Shaping a minibinder against a Cajanus cajan ribonuclease H family protein

The target is a Cajanus cajan ribonuclease H protein of the At1g65750 family, or possibly one domain of it: MSSLFRTLWGPQERVARQEHHVTCLQASQGQVTVHVDGSALGSPGPAGYGGLCRDNFGRWLMGFYGDAGVGDNLKAELLAILHGMKLAWRANFRNILCVSDSLLAVNLVLGPLDVLHKYAPIIAHIKELLQQSWSVCVCHSLR

The starting design is a 79-residue minibinder: MKSPEELIKLGEKLLSTSDIEEREKIKKELYSSMEEIVKEIKEKGIPQYLFTEYFMLLVFLKRVIKEAEAEEEKRKEKQ

A model of the two together, with the target as the first chain:
Amino acid sequence: MSSLFRTLWGPQERVARQEHHVTCLQASQGQVTVHVDGSALGSPGPAGYGGLCRDNFGRWLMGFYGDAGVGDNLKAELLAILHGMKLAWRANFRNILCVSDSLLAVNLVLGPLDVLHKYAPIIAHIKELLQQSWSVCVCHSLR
Amino acid sequence: MKSPEELIKLGEKLLSTSDIEEREKIKKELYSSMEEIVKEIKEKGIPQYLFTEYFMLLVFLKRVIKEAEAEEEKRKEKQ
């Protein structure tokens, strides 16, 4: 892989993966909260994203981080949402609350798509993920 | 400077440790390491592949610390 992306598994998720008890995971899981962050060094500059997933009991399930390329903070925040949602889908989480501290990113994701926005492709991809067969919300957290 | 693996283990330890004094010790160690990373990036330059990994790790570790602090705030509200 030319770009760095790394996933970290919490204790409960490591056990489930080793035992291959997919049915047990679905039966025992409520809403999974995905906290996402993005940051860039400059505008534009090198950028990264990261996040942490928790179950409805507050236990951390997994963490992740990855390369957001070159861009500004908004690009990094949008990629954090995108990759956090992709990871949650791949981990078979189907009831998701994605939490970002970027009000602008959340508004772009939830509002109508402006096809002329410089990050329209990323925003459109996130909107596609929102339409998959799952219960997913994206919200802003006060910081 | 700590390796990415060492920093990740500190983050995992912070999330799994409940003792407030131990959590504060871990947070102080993480903040010190993160400051060192920022300084190395700004003053000395580092190879691009190391910069990328360390910078991304800074983003993740800030989230880990925020989550630990949110847990601590919830504990205070419950007392």

Binder helices 1 and 3 lie across the target's strands and neighbouring loops. There the target offers hydrophobic side chains (L41, L52, W60, Y65), small residues that leave its backbone accessible (A47, G48, G66), and charges (D37, R54). All structures and changes in binding described here are computed predictions, unconfirmed by measurement. Each step makes substitutions in the incumbent, the best binder so far.

Step 1. T52P+R63L alters helix 3, where T52 touches target D67, and R63 rests against target H35 and forms a salt bridge with D37. The pair seems inconsequential for predicted binding, so the starting design stays. P52 has no stable partner, while L63 meets target H35, V36, D37 and G51. New hydrophobic packing may offset the losses, which include the salt bridge from binder E67 to target R54.

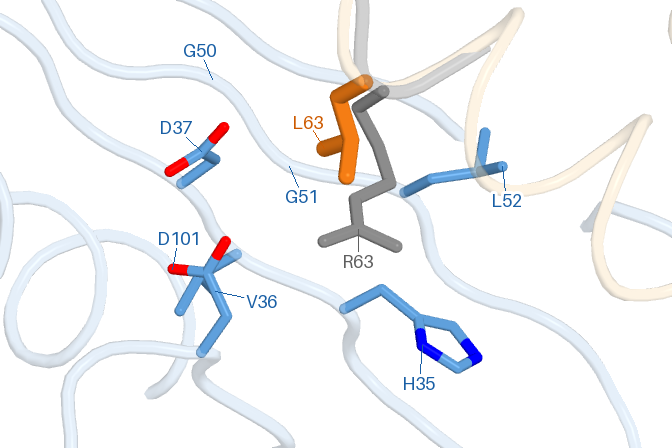
R63L is shown with the old side chain gray, the new one orange, and target residues including H35, V36 and D37 blue. These views use one predicted model apiece and draw its polar contacts as dashes; some don't hold up in repeat predictions, and the text doesn't count them.

Step 2. I8D+A70R changes I8 in helix 1, which lies against target L8 and Y65, and A70 in helix 3, which has no lasting contact. The pair pushes predicted binding sharply downward and is dropped. No reliable complex emerges, but burying a carboxylate in a hydrophobic patch is a plausible cost.

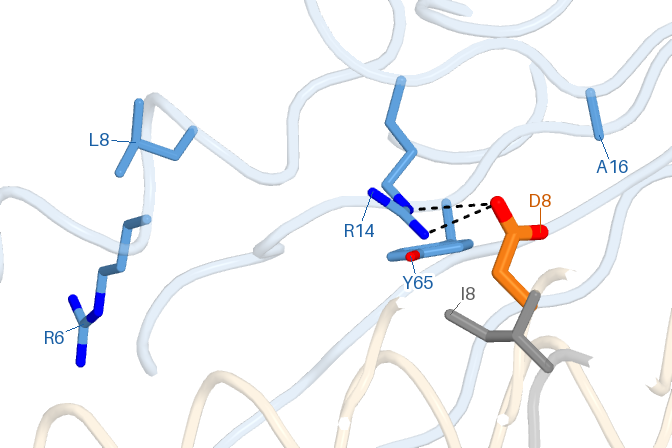
I8D is shown near target L8 and Y65.

Step 3. L15N+V59I replaces L15 in helix 1, touching target L52 and W60, and V59 in helix 3, touching target D37 and Y49. Introduced together, they improve predicted affinity and enter the incumbent. N15 keeps only target W60, while I59 extends its reach to target S39 and G48. Binder E53 also gains a hydrogen bond to target Y65, and binder F60 meets target W60. Isoleucine's extra carbon may fill space above the strands, though neither substitution is tested alone.

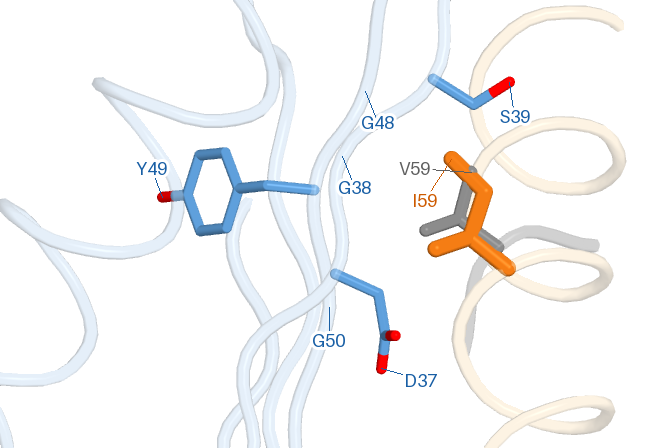
V59I is shown with target D37, S39, G48 and Y49.

Step 4. M56Y+R63Q changes M56, which spans target L4, Y65, G66 and D67 from helix 3, and R63, the partner of target D37. The prediction is a large regression from the incumbent, which stands. The variant cannot be placed with confidence. A rigid ring may fit poorly where methionine can bend, and glutamine gives up the charge pairing.

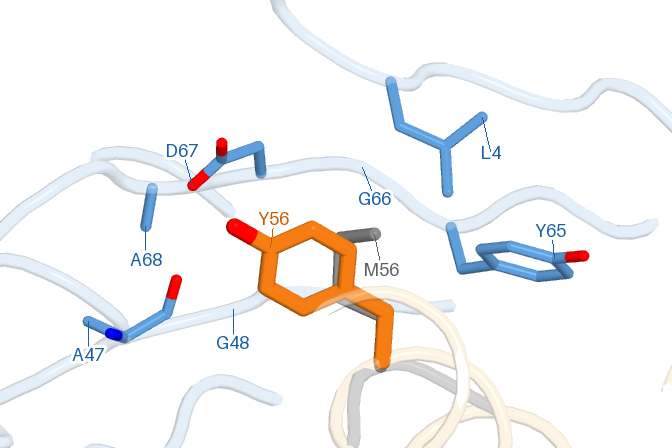
M56Y is overlaid on the earlier design's pose, beside target Y65, G66 and D67.

Step 5. G11P+F55Y alters G11 in helix 1, which grazes target W60, and F55 in helix 3, seated on target S39, A40, L41 and A47. Modelled binding trails the incumbent's by far, and the pair is discarded. Y55 hydrogen-bonds to target S39 but loses A40, while P11 still only grazes target W60. Proline may distort helix 1, or the new hydroxyl may cost more to bury than its bond repays.

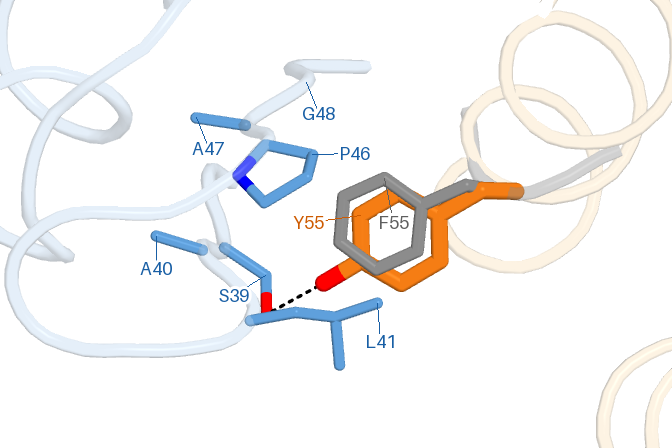
F55Y is shown among target S39, A40, L41 and A47.

Step 6. F55T+E67N changes the same phenylalanine along with E67 in helix 3, which hydrogen-bonds to target H35, touches L52 and pairs with R54. The combination appears strongly unfavorable to predicted binding and is not kept. With no trustworthy pose, one can only infer that the shorter side chains leave both patches poorly covered.

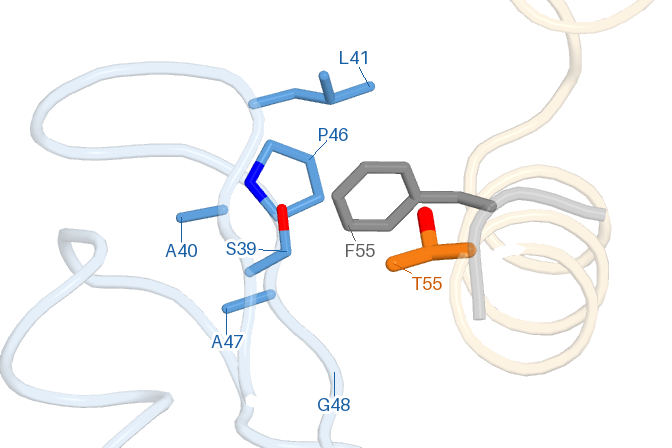
F55T is shown with target S39, L41 and A47.

Step 7. M56S+E71Q replaces the methionine lying over target L4 and Y65 through D67, and E71 in helix 3, now only brushing target R54. This pushes computed binding upward, and both are carried forward. S56 retains target Y65 and G66, Q71 hydrogen-bonds to the backbone of target G58, and binder F55 gains target G48. A small residue at 56 may let the helix settle closer, although the new hydrogen bond could matter as much.

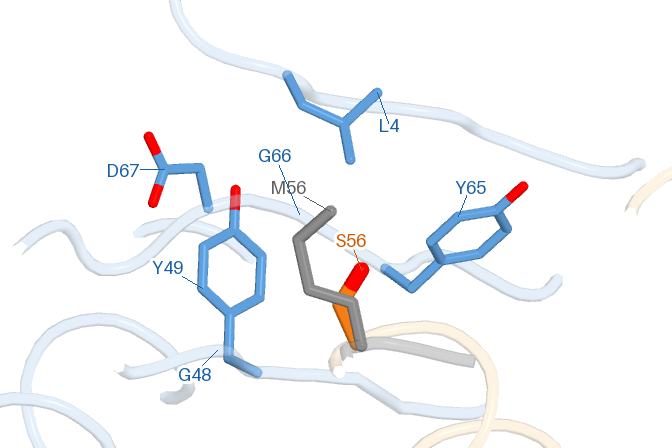
M56S is shown beside target Y65, G66 and D67.

Step 8. I8R+S56H changes I8, against target L8 and Y65, and S56, against target Y65 and G66. Predicted affinity is severely compromised, so the incumbent stays. There is no dependable pose to inspect. As in steps 2 and 4, charge at binder position 8 and a ring at 56 are both suspects.

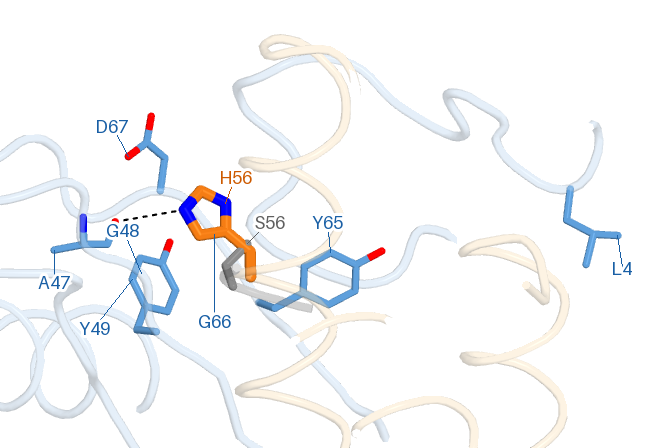
S56H is shown near target G48, Y65 and G66.

Step 9. I8A+E12D shortens that isoleucine and its helix 1 neighbour E12, which touches target W60 and forms a salt bridge with R14. The result is a large predicted regression, and neither is retained. D12 keeps both partners, but A8 loses target Y65 and binder V64 leaves target W60. Lost hydrophobic packing probably outweighs gains such as a salt bridge from binder R63 to target D101.

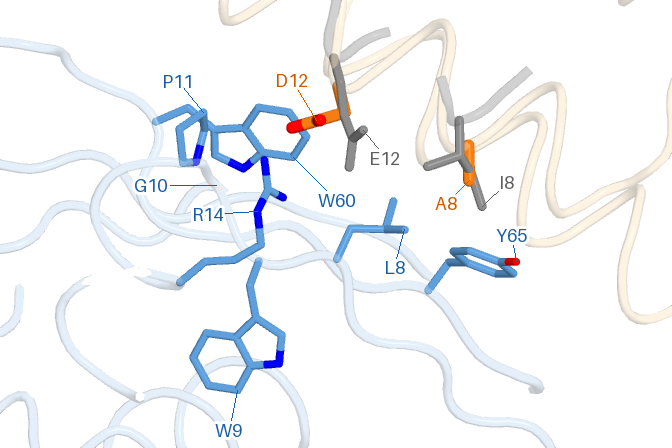
I8A+E12D is shown with target L8, R14, W60 and Y65.

Step 10. I8A+F55L again changes the contact with target L8 and Y65, along with the ring covering target S39 through L41, A47 and G48. Expected binding falls far behind that of the incumbent, which remains. The binder shifts, leaving A8 skimming target Y65 and L55 holding only target L41 and A47. Both smaller side chains seem to underfill their sites.

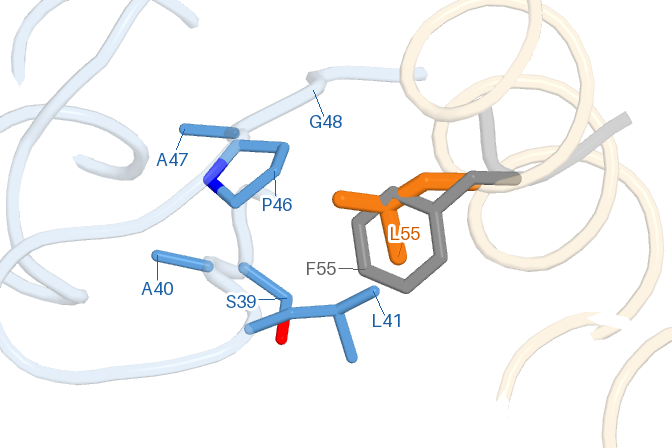
F55L is shown among target S39, L41, A47 and G48.

Step 11. F60Y+R63H alters F60, nestled among target L8, W60, G63 and Y65, and R63, beside target H35 and D37. These helix 3 substitutions seem highly unfavorable to predicted binding and are dropped. No convincing pose results. A hydroxyl may suit the hydrophobic site poorly, and histidine, shorter and mostly neutral, is unlikely to preserve arginine's salt bridge.

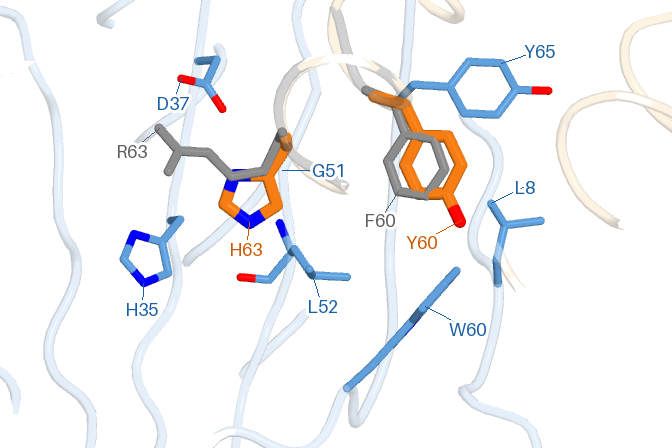
F60Y+R63H is overlaid on the earlier design's pose, with target H35, D37, W60 and Y65.

Step 12. E53D+V64T changes two helix 3 residues: E53 touches target L4, pairs with R6 and hydrogen-bonds to Y65, while V64 contacts target W60. The pair drives modelled binding steeply downward and is rejected. The binder moves, both new residues make only glancing contact, and binder I8 and F60 lose target L8. Shorter reach at 53 and added polarity at 64 could each contribute.

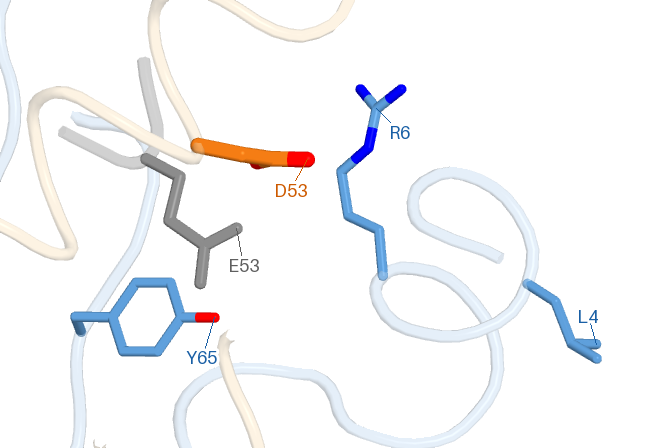
E53D is shown with target L4, R6 and Y65.

Step 13. G11L+E53L replaces the glycine grazing target W60 and the glutamate engaging target L4, R6 and Y65. Computed affinity is badly compromised, leaving the incumbent in place. L11 now lies against target W60 and L53 against target Y65, but binder V64 and I8 lose those respective contacts. The leucines may displace existing packing, and L53 cannot make glutamate's polar bonds.

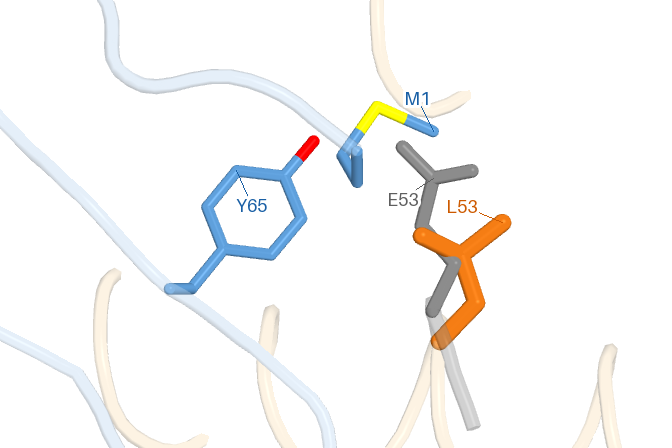
E53L is shown near target M1 and Y65, with the old binder laid onto the new pose.

Step 14. F51Y+I59L alters F51 in helix 3, on target L41 and P46, and I59, on target D37, S39, G48 and Y49. The prediction is a major regression, so neither is adopted. Y51 has no persistent contact, L59 trades target D37 for G38, and binder I8 and E53 lose target Y65. Even conservative changes in polarity or branching may upset how the helix sits.

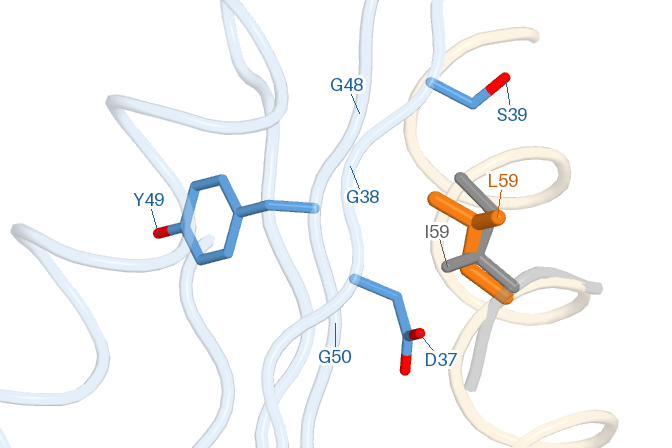
I59L is shown with target D37, G38, S39 and Y49.

Step 15. E12V+T52P changes E12, which pairs with target R14 and touches W60, and T52, now against target L4 and D67. Predicted binding surpasses the incumbent's, and this variant takes over. V12 gives up the salt bridge and contacts target C24 and W60, while P52 keeps target D67. Valine's hydrophobic fit is a plausible cause, but proline may also help, being easier to accommodate near the start of a helix.

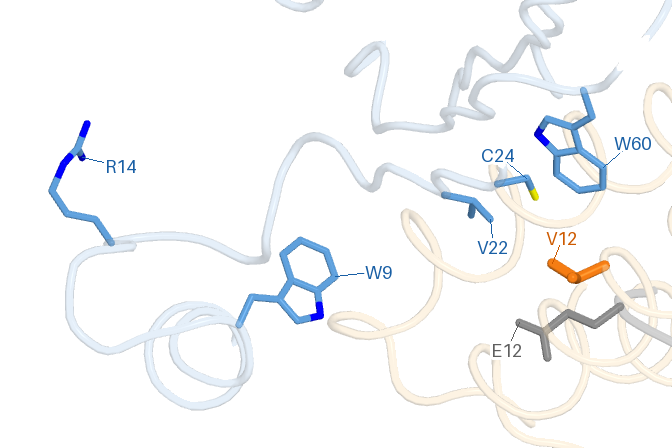
E12V is shown near target R14, C24 and W60.

Step 16. F60M+R63W replaces F60, now among target V22, W60, G63 and Y65, and R63, still paired with target D37. The combination looks strongly unfavorable to computed binding and is set aside. M60 exchanges target W60 for F64, and W63 meets target H35, D37 and L52. Binder K62 takes over the salt bridge to target D37. These contacts do not readily explain so large a drop.

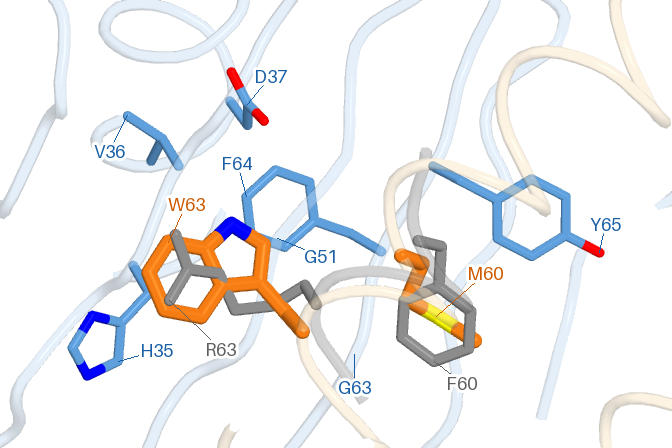
F60M+R63W is shown with target H35, D37, F64 and Y65.

Step 17. E53Q+E67Y changes E53, now touching target H20 and Y65, and E67, which contacts target H35 and L52 and pairs with R54. Predicted binding goes essentially nowhere, so the incumbent holds. Q53 keeps only target H20. Y67 lies along target L52 and R54 and hydrogen-bonds to the backbone of G58 and W60. Those gains may be cancelled as the salt bridge goes, binder V12 loses target W60, and binder Q71 loses its bond to target G58.

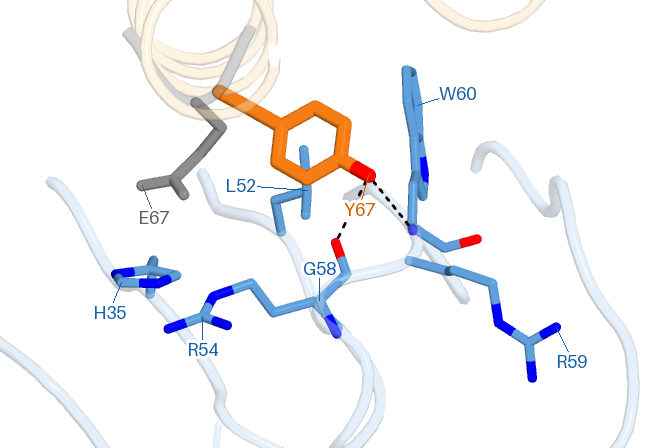
E67Y is shown among target L52, R54, G58 and W60.

Step 18. E53D+F55L shortens the glutamate beside target H20 and Y65 and replaces the ring over target S39 through L41, A47 and G48. Expected affinity is compromised, and the pair is dropped. D53 merely brushes target S2 and H20, while L55 again keeps only target L41 and A47. Reduced reach at either position could account for this.

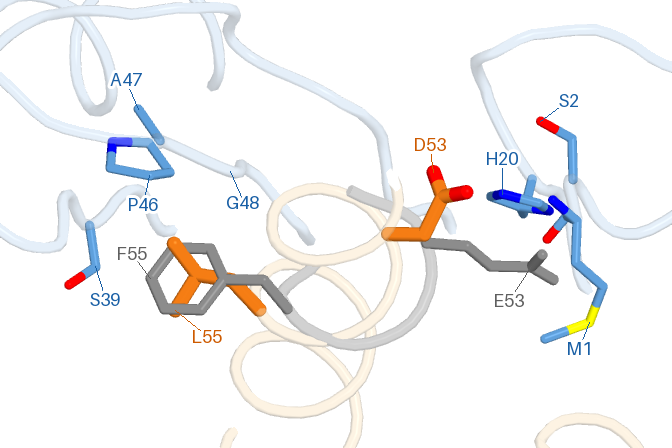
E53D+F55L is shown with target S2, H20, S39 and A47.

Step 19. Y49W+V64R alters Y49 in helix 3, which scarcely reaches target A16, and V64, which rests on target W60. The prediction is a large regression from the incumbent, which is retained. No reliable pose is found, but a long, charged arginine may be hard to fit beside target L52 and W60.

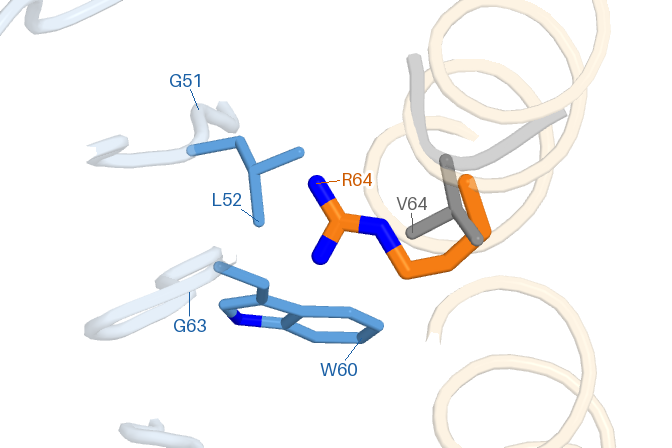
V64R is overlaid on the earlier design's pose, near target L52 and W60.

The best design comes from step 15, carries E12V+L15N+T52P+M56S+V59I+E71Q, and is predicted to bind far better than the start: MKSPEELIKLGVKLNSTSDIEEREKIKKELYSSMEEIVKEIKEKGIPQYLFPEYFSLLIFLKRVIKEAEAQEEKRKEKQ

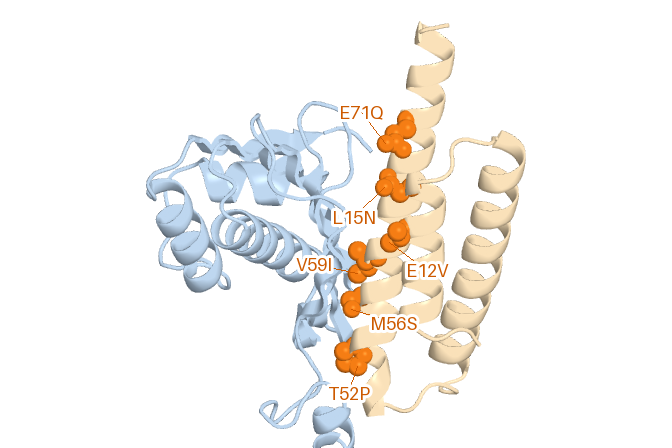
The final complex shows the target in pale blue, the binder in pale orange, and side chains that differ from the start as orange spheres.

Because substitutions come in pairs, the preferences of single positions are inferences. The predictions favor a closely fitted hydrophobic face on binder helix 3: F51 on target L41 and P46, F55 over target S39 and A47, I59 over target G48 and Y49, F60 between target W60 and Y65, and V64 on target W60. A small serine suits binder position 56, opposite target G66. From helix 1, they favor I8 against target V22 and Y65, and V12 against target C24 and W60.

Around this core, the favored design pairs binder R63 with target D37, binder E67 with target R54, and binder Q71 with the backbone of target G58. There is some latitude here, since variants containing R63L or E53Q+E67Y are predicted to break even. The predictions argue against shrinking or charging binder position 8, proline or leucine at 11, aspartate or leucine at 53, rings at 56, polar residues at 64, and replacing the interface phenylalanines, even with tyrosine.